Side-chain changes in a nanobody designed against a Vibrio HTH psq-type domain-containing protein

The target is an HTH psq-type domain-containing protein from Vibrio, possibly a single domain of it: MLQKRTSGRPASDDKTIFAVYDQAKTYTNVSVAKQNGISLSTVSRFKRIVKNDPDRFQEYMTKEEYAVLKYKKDIKGK

The starting nanobody, numbered sequentially like the target, is: QVQLVESGGGLVQAGGSLRLSCAASESIDSFGYMGWFRQAPGPEREFVATIRMKGGIEYYRNSVKGRFTISRDNAKNTVYLQMNNMKPEDTAVYYCAAIPPGLTRSPSNVAYWGQGTQVTVSS

Co-folded model of the target and the binder:
Amino acid sequence: MLQKRTSGRPASDDKTIFAVYDQAKTYTNVSVAKQNGISLSTVSRFKRIVKNDPDRFQEYMTKEEYAVLKYKKDIKGK
Amino acid sequence: QVQLVESGGGLVQAGGSLRLSCAASESIDSFGYMGWFRQAPGPEREFVATIRMKGGIEYYRNSVKGRFTISRDNAKNTVYLQMNNMKPEDTAVYYCAAIPPGLTRSPSNVAYWGQGTQVTVSS
């Protein structure tokens, strides 16, 4: 089943998106943007993507991290 | 009680290569991150490279990107740092570090440090 994303979009995009989210736990958004060669708005967007869809990034999360993000999404987002 | 044992340090000429190893006394999959920090003369250990055990994401200090590669061998409970095209500014004591799961990549969250291995790059 060749799932779309022949461009590597789903898997490589997801790894990159999660890496940015994960780096931002330690570094400022400005620093993360510089480290990755992307804009500040892209850093903010990638962080939001992970927080809004923890299921998509589950392979990069421990069970505990996933549960925390899933819980916060479910009660905060209404 | 986890023990981390570094090896592979030494003297190398600029442009040369070294490979560091860090053998852990238990499964490296039990940590959140493992990797390497270094300390040149000065007060702080600086981040060099880490690998996030879940998912294998690698992180590098900008000054080593493209020259250093972190990797792991789960069967040997070992993390490696391949250091290529070495420069005098890479001279430091290199420390293996392990951060427990659920914590961020900060030196203050390192639960286990190795004893350090000296790396010296001569011009």
């Amino acid at each position: 089943m060749l799932q779309k994303r022949t461009s590597g979009r789903p898997a490589s995009d997801d790894k990159t998106i999660f890496a940015v989210y994960d780096q931002a736990k330690t570094y400022t958004n400005v620093s993360v943007a510089k480290q990755n060669g992307i804009s500040l708005s892209t850093v903010s967007r990638f962080k939001r993507i992970v927080k809004n869809d923890p299921d998509r990034f589950q392979e990069y999360m421990t069970k505990e991290e996933y549960a925390v993000l899933k819980y916060k999404k479910d009660i905060k987002g209404k | 009680q986890v023990q981390l044992v570094e090896s592979g340090g030494g003297l190398v000429q600029a442009g040369g290569s070294l490979r560091l190893s860090c053998a852990a006394s238990e499964s490296i999959d039990s940590f959140g991150y493992m990797g390497w920090f270094r300390q040149a003369p000065g007060p702080e250990r600086e981040f060099v490279a880490t690998i996030r055990m879940k998912g294998g994401i690698e992180y590098y200090r900008n000054s080593v990107k493209g020259r250093f590669t972190i990797s792991r061998d789960n069967a040997k409970n070992t993390v490696y740092l391949q250091m290529n095209n070495m420069k005098p500014e890479d001279t430091a004591v290199y420390y293996c570090a392990a951060i427990p799961p659920g914590l961020t990549r900060s030196p203050s969250n390192v639960a286990y440090w190795g004893q350090g291995t000296q790396v010296t790059v001569s011009s």

Nothing here was tested in an assay; all structures and effects on binding are a model's predictions.

If R52P and T104D are made in the starting binder, predicted binding goes down. The binder's R52 in CDR2 forms salt bridges with target D22 and E65, lies against F18 and hydrogen-bonds to the backbone of target Y60, while T104 in CDR3 rests on target K25. The variant cannot be placed reliably. Proline offers neither charge nor hydrogen-bond donors, a plausible cause, although D104 may contribute. The starting design remains the current lead.

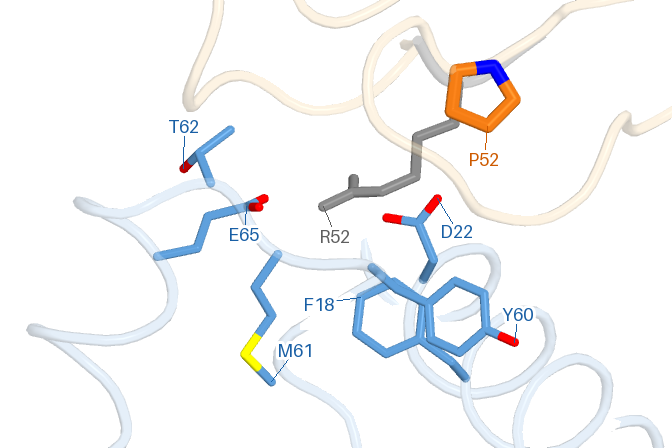
R52P is overlaid on the earlier pose near target F18, D22, Y60 and E65, with the old side chain gray, the new one orange and target residues blue. These views use one predicted model apiece and draw its polar contacts as dashes; only those that persist from model to model count as bonds in the text.

Predicted binding by the L103K and R105M variant surpasses that of the current lead. Neither residue at CDR3 position 103 holds a steady contact. R105 makes a backbone hydrogen bond to target T26, whereas M105 only grazes Q23, T26 and Y27. Hydrogen bonds appear elsewhere, from binder T104 to target T26 and from the binder's Y60 backbone to target Q35, so the benefit may be indirect. Both changes are kept.

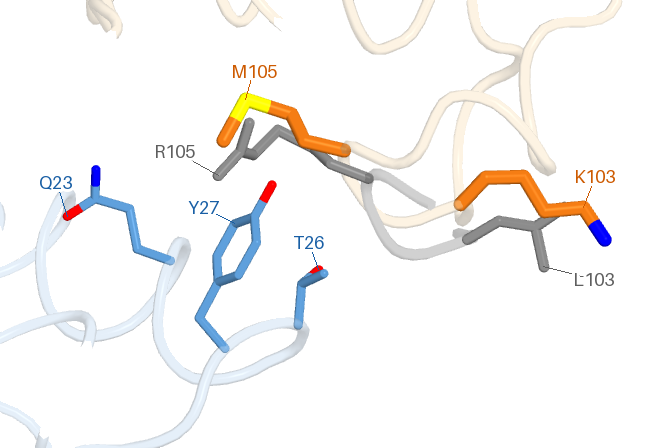
R105M and L103K are shown with target Q23, T26 and Y27.

For Y33F, G56M, I57L and Y59R together, the result is that modelled binding deteriorates sharply. In the current lead, Y33 in CDR1 and Y59 in CDR2 both hydrogen-bond to target D22, I57 sits against target F18, A19 and Y60, and G56 brushes K15. No dependable pose remains. Removing both tyrosine hydroxyls from the aspartate is a likely cost, but no change is isolated, and none is kept.

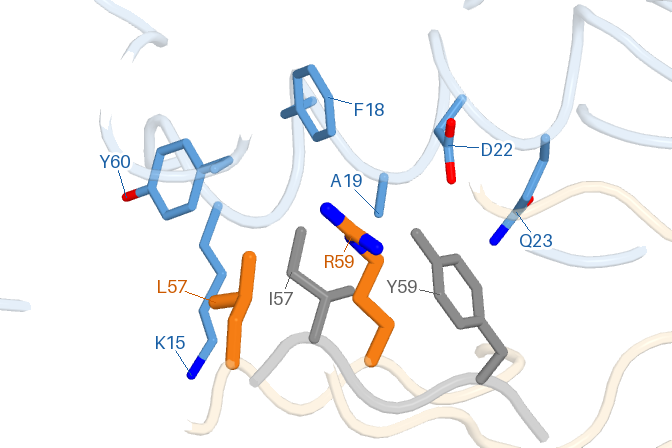
I57L and Y59R are shown with target K15, F18, A19, D22, Q23 and Y60.

If R52Y, K54H and G55Y are introduced, expected binding falls steeply, and the current lead stands. In this CDR2 stretch, K54 lies along target E59, Y60 and M61, and G55 lightly touches K15, E59 and Y60. Tyrosine cannot reproduce the salt bridges of R52, and a ring in place of glycine may crowd the loop. The model finds no convincing arrangement of the complex.

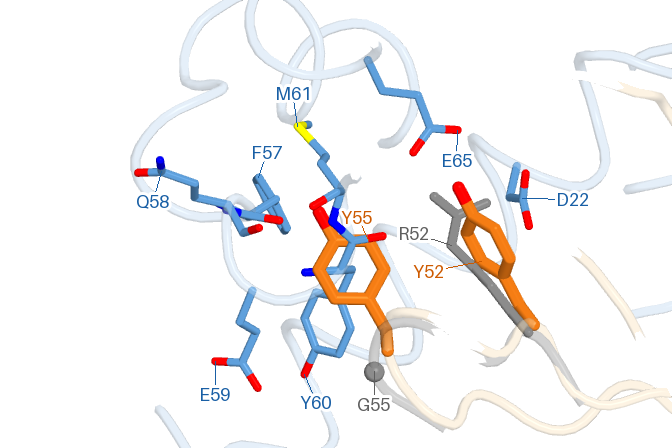
R52Y and G55Y are overlaid on the earlier pose near target D22, E59, Y60, M61 and E65.

Computed binding by the I57G variant trails far behind that of the current lead. The binder's I57 covers a nonpolar patch formed by target F18, A19 and Y60, and with glycine the pose becomes uncertain. Because this change is made alone, it shows that the position matters, probably through buried hydrophobic surface, though glycine may also loosen the loop. Isoleucine stays.

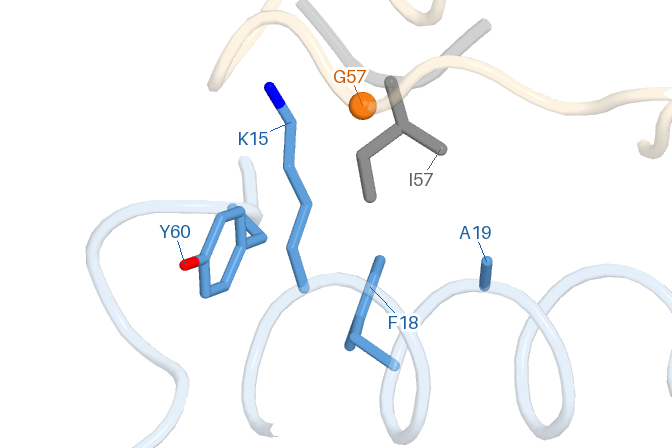
I57G is shown with target K15, F18, A19 and Y60.

The outcome for G55L with Y59F is that predicted binding deteriorates greatly, and both are discarded. The binder's Y59 lays its ring across target A19, D22 and Q23 and hydrogen-bonds to D22. Phenylalanine keeps the ring but lacks the hydroxyl, while leucine adds bulk where G55 passes close to the target. Either could explain why no reliable pose emerges.

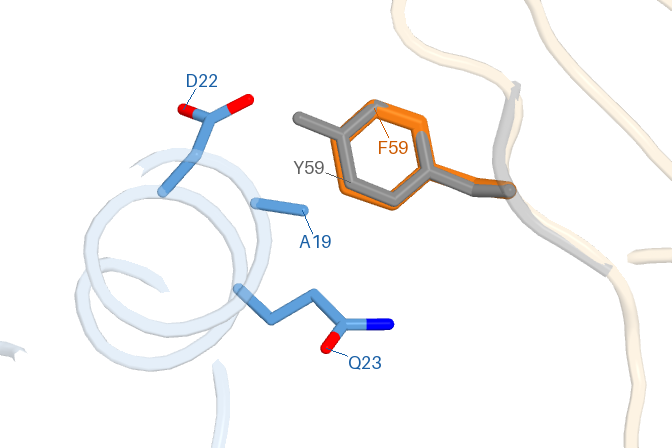
Y59F is overlaid on the earlier pose beside target A19, D22 and Q23.

If S106R is made, predicted binding goes up. The serine in CDR3 has no lasting contact, whereas the longer arginine reaches target T26 and rests against it, and binder M105 settles onto target Q23. The hydrogen bonds from binder Y60 to target Q35 and from T104 to T26 disappear, so the added packing appears to outweigh them. This design becomes the current lead.

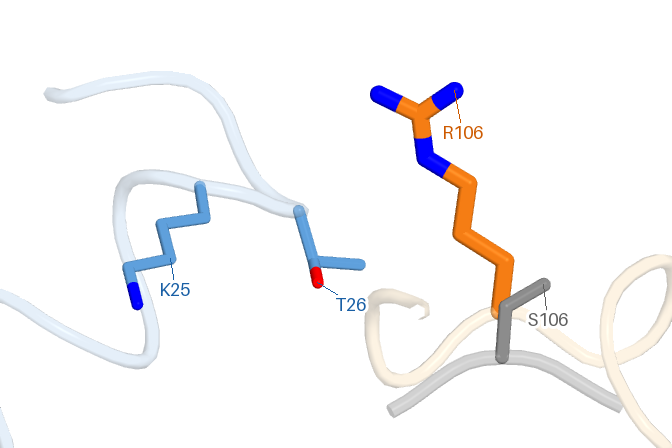
S106R is shown with target K25 and T26.

Modelled binding by the variant with P100L, T104G and M105N exceeds that of the current lead. CDR3 position 100 has no steady contact before or after. G104 gives up the threonine's contact with target K25 and only skims T26, and N105 exchanges the methionine's contacts with Q23 and T26 for a backbone hydrogen bond to Y27. Binder R106 now also meets target Y27, while binder Y60 and N62 hydrogen-bond to target Q35. The loop may simply sit more favorably, and all three changes are carried forward.

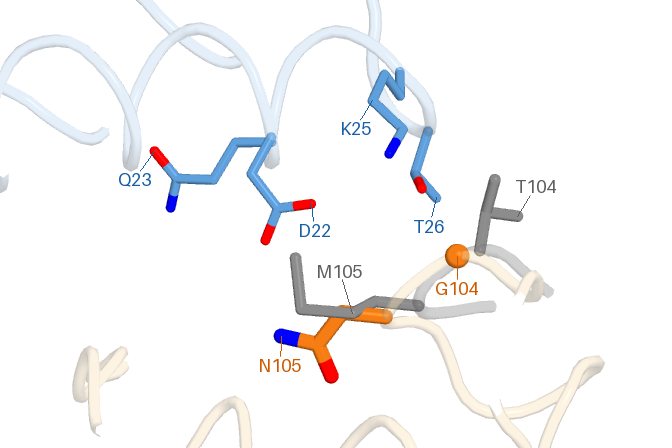
M105N and T104G are shown with target D22, Q23, K25 and T26.

With Y33W, R52E, G104V and N105K, the finding is that expected binding deteriorates severely, and the design is set aside. The binder's Y33 and R52 both engage target D22, while G104 and N105 lie by target T26 and Y27. The variant has no trustworthy pose. Glutamate at 52 would face the acidic D22 and E65, so repulsion is a reasonable suspect, as is the loss of the Y33 hydroxyl.

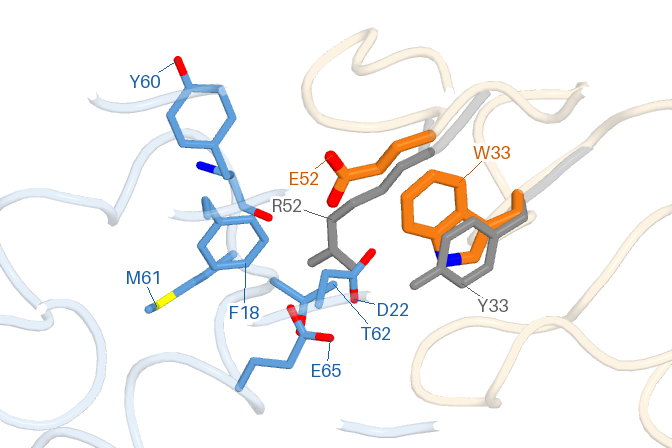
R52E and Y33W are overlaid on the earlier pose near target F18, D22, Y60 and E65.

If R52Q, K54R, G55T and Y59L are combined, computed binding drops far below that of the current lead, which is retained. Glutamine can hydrogen-bond but lacks the charge that R52 presents to target D22 and E65, and leucine cannot replace the bond from Y59 to D22. With the variant's placement unresolved, little can be inferred about R54 or T55, which replace residues near target Y60.

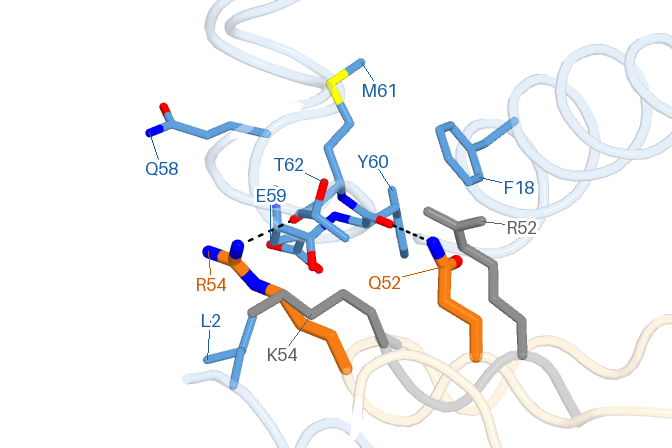
R52Q and K54R are shown with target F18, E59, Y60, M61 and T62.

Predicted binding by the Y33D, G55R, G56L and Y59S variant falls well short of that of the current lead. Both tyrosines that bond to target D22 are replaced, one by a like charge and the other by a probably too short serine. The glycines that skirt target K15 also acquire large side chains. Any of these could account for the lack of a credible pose, and none is adopted.

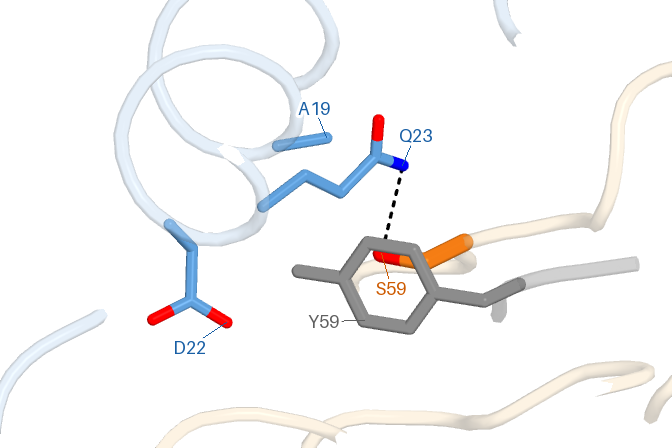
Y59S is shown with target A19, D22 and Q23.

The result for K54L is that modelled binding deteriorates. Leucine preserves the lysine's contact with target Y60 and M61 and extends it to T62, but binder Y33 no longer lies closely against target D22, nor I57 against K15. Extra nonpolar contact here seems not to repay the loosening elsewhere, and the lost positive charge near the acidic target E59 may also matter. Lysine stays in the current lead.

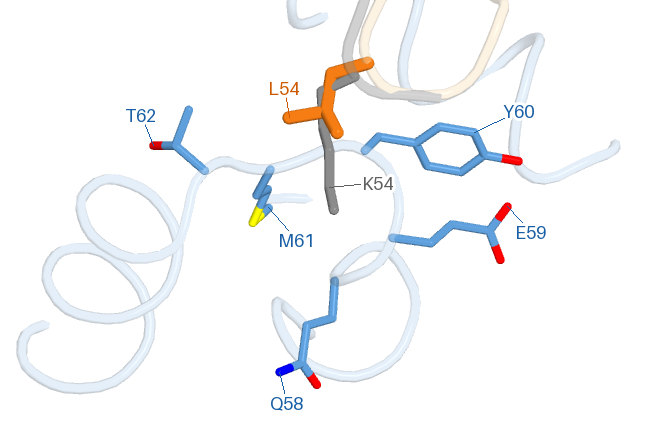
K54L is shown with target E59, Y60, M61 and T62.

If K54Y, Y59I and G104Q are made, predicted binding goes down markedly. The changes remove the lysine beside target Y60 and M61, take away the Y59 hydrogen bond to D22, and add a side chain next to target T26. The model cannot settle on a pose, so their separate costs are unknown, and all are dropped.

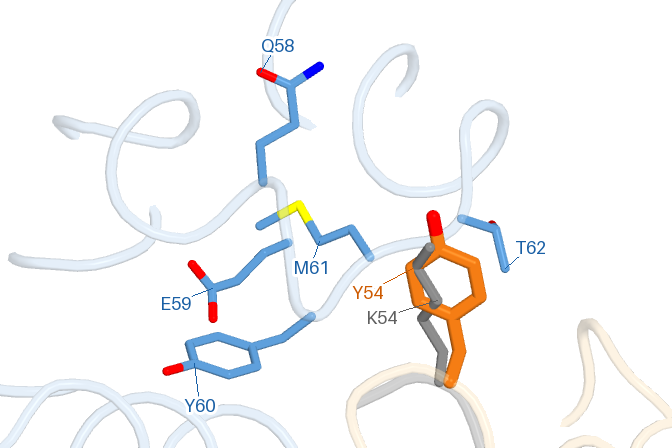
K54Y is shown with target E59, Y60, M61 and T62.

Expected binding by the K54R, G56H, N105M and N109D variant surpasses that of the current lead. R54 keeps the contact with target Y60 and M61 and adds hydrogen bonds to the backbone of E59 and M61, a role that suits the guanidinium group. H56 bonds through its backbone to target K15, which glycine only grazed. M105 trades the bond to target Y27 for its earlier contacts with Q23 and T26, and position 109 still has no steady contact. Binder R106 leaves target Y27 and bonds to the T26 backbone, while binder Y60 and N62 lose their bonds to Q35. The gain belongs to the set as a whole, which becomes the current lead.

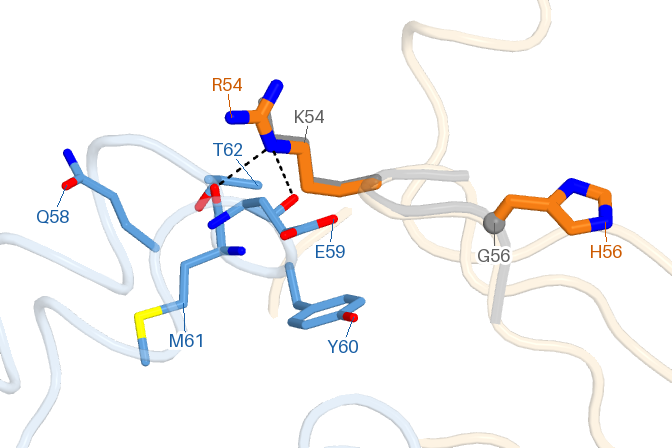
K54R and G56H are shown with target E59, Y60, M61 and T62.

For R52Y, G55Y, Y59M and G104E, the conclusion is that computed binding deteriorates heavily, leaving the current lead in place. The salt bridges from R52 and the hydrogen bond from Y59 both involve target D22, and neither replacement is likely to restore them. Glycines near target Y60 and T26 also give way to bulkier residues. No well-defined complex is obtained.

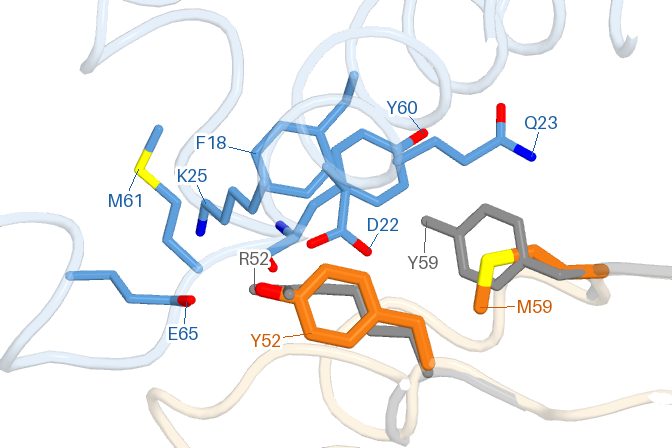
R52Y and Y59M are overlaid on the earlier pose near target F18, D22, Q23, Y60 and E65.

If R54Y, G55S and Y59R are made, predicted binding declines steeply, and the binder adopts a different pose. Y54 lies against target K15, F18 and Y60 instead of bonding to the E59 and M61 backbone. S55 moves to target A19, D22 and Q23, the site formerly held by Y59, and hydrogen-bonds to D22, while R59 has no stable partner. These new contacts appear to be poor substitutes, and the changes are not kept.

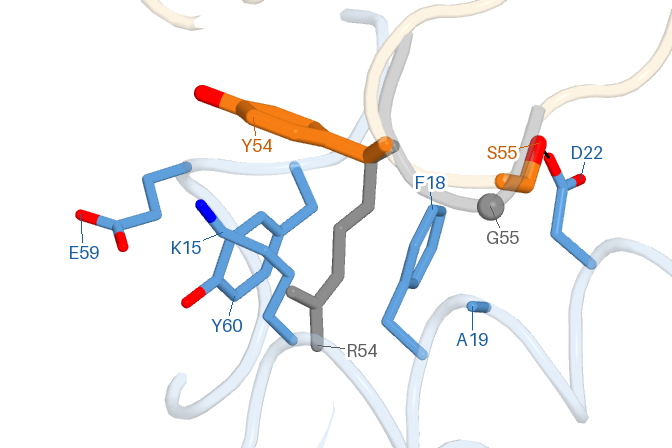
R54Y and G55S are shown with target K15, F18, A19, D22, E59 and Y60, with the old binder overlaid on the new pose.

Modelled binding by the R54S and I57L variant trails that of the current lead. Serine hydrogen-bonds to the backbone of target Y60, M61 and T62 but lacks the arginine's packing against Y60 and M61. Leucine meets target K15, F18 and Y60 just as isoleucine does, yet binder H56 loses its backbone bond to K15. Either a smaller residue at 54 or altered branching at 57 could be responsible, and neither is retained.

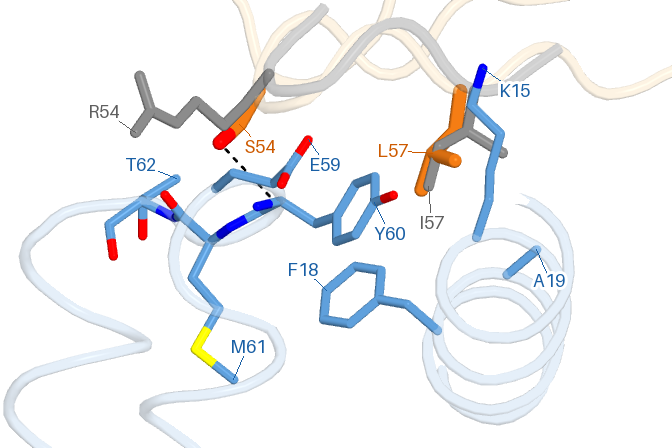
R54S and I57L are shown with target K15, F18, E59, Y60, M61 and T62.

The best design overall therefore carries K54R, G56H, P100L, L103K, T104G, R105M, S106R and N109D. Its interface is modelled with confidence, and its predicted binding is far better than that of the starting nanobody.

Its sequence is: QVQLVESGGGLVQAGGSLRLSCAASESIDSFGYMGWFRQAPGPEREFVATIRMRGHIEYYRNSVKGRFTISRDNAKNTVYLQMNNMKPEDTAVYYCAAILPGKGMRPSDVAYWGQGTQVTVSS

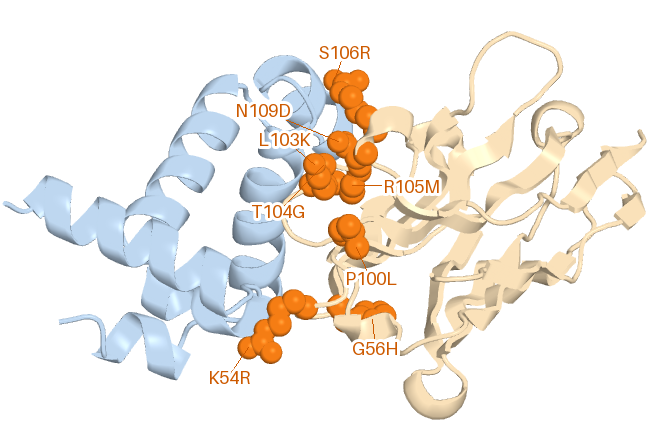
The whole final complex is shown with the target pale blue, the binder pale orange and the side chains that differ from the start as orange spheres.

The predictions favor a binder that surrounds target D22 with hydrogen-bonding tyrosines at 33 and 59 and an arginine at 52, which also pairs with target E65 despite the like charge of nearby K25. Every design that alters these residues fares worse, although none alters one of them alone. Position 57 calls for a hydrophobic side chain against target F18 and Y60, with isoleucine the best supported. At 54, the predictions lean toward a long, basic residue that can both lie along target Y60 and M61 and bond to the neighboring backbone, and histidine is accommodated at 56.

CDR3 is more adaptable. Arginine at 106 against target T26 is the one improvement isolated in the predictions, and methionine at 105 and glycine at 104 accompany it in the best design, while framework K65 retains a bond to the backbone of target Q35. The predictions argue against removing the donors around target D22, placing acidic residues beside it, stripping the side chain from 57, or putting leucine at 54. Glycine is also the safer choice at 55, since every design that replaces it is predicted to bind far less well, though always in the company of other changes.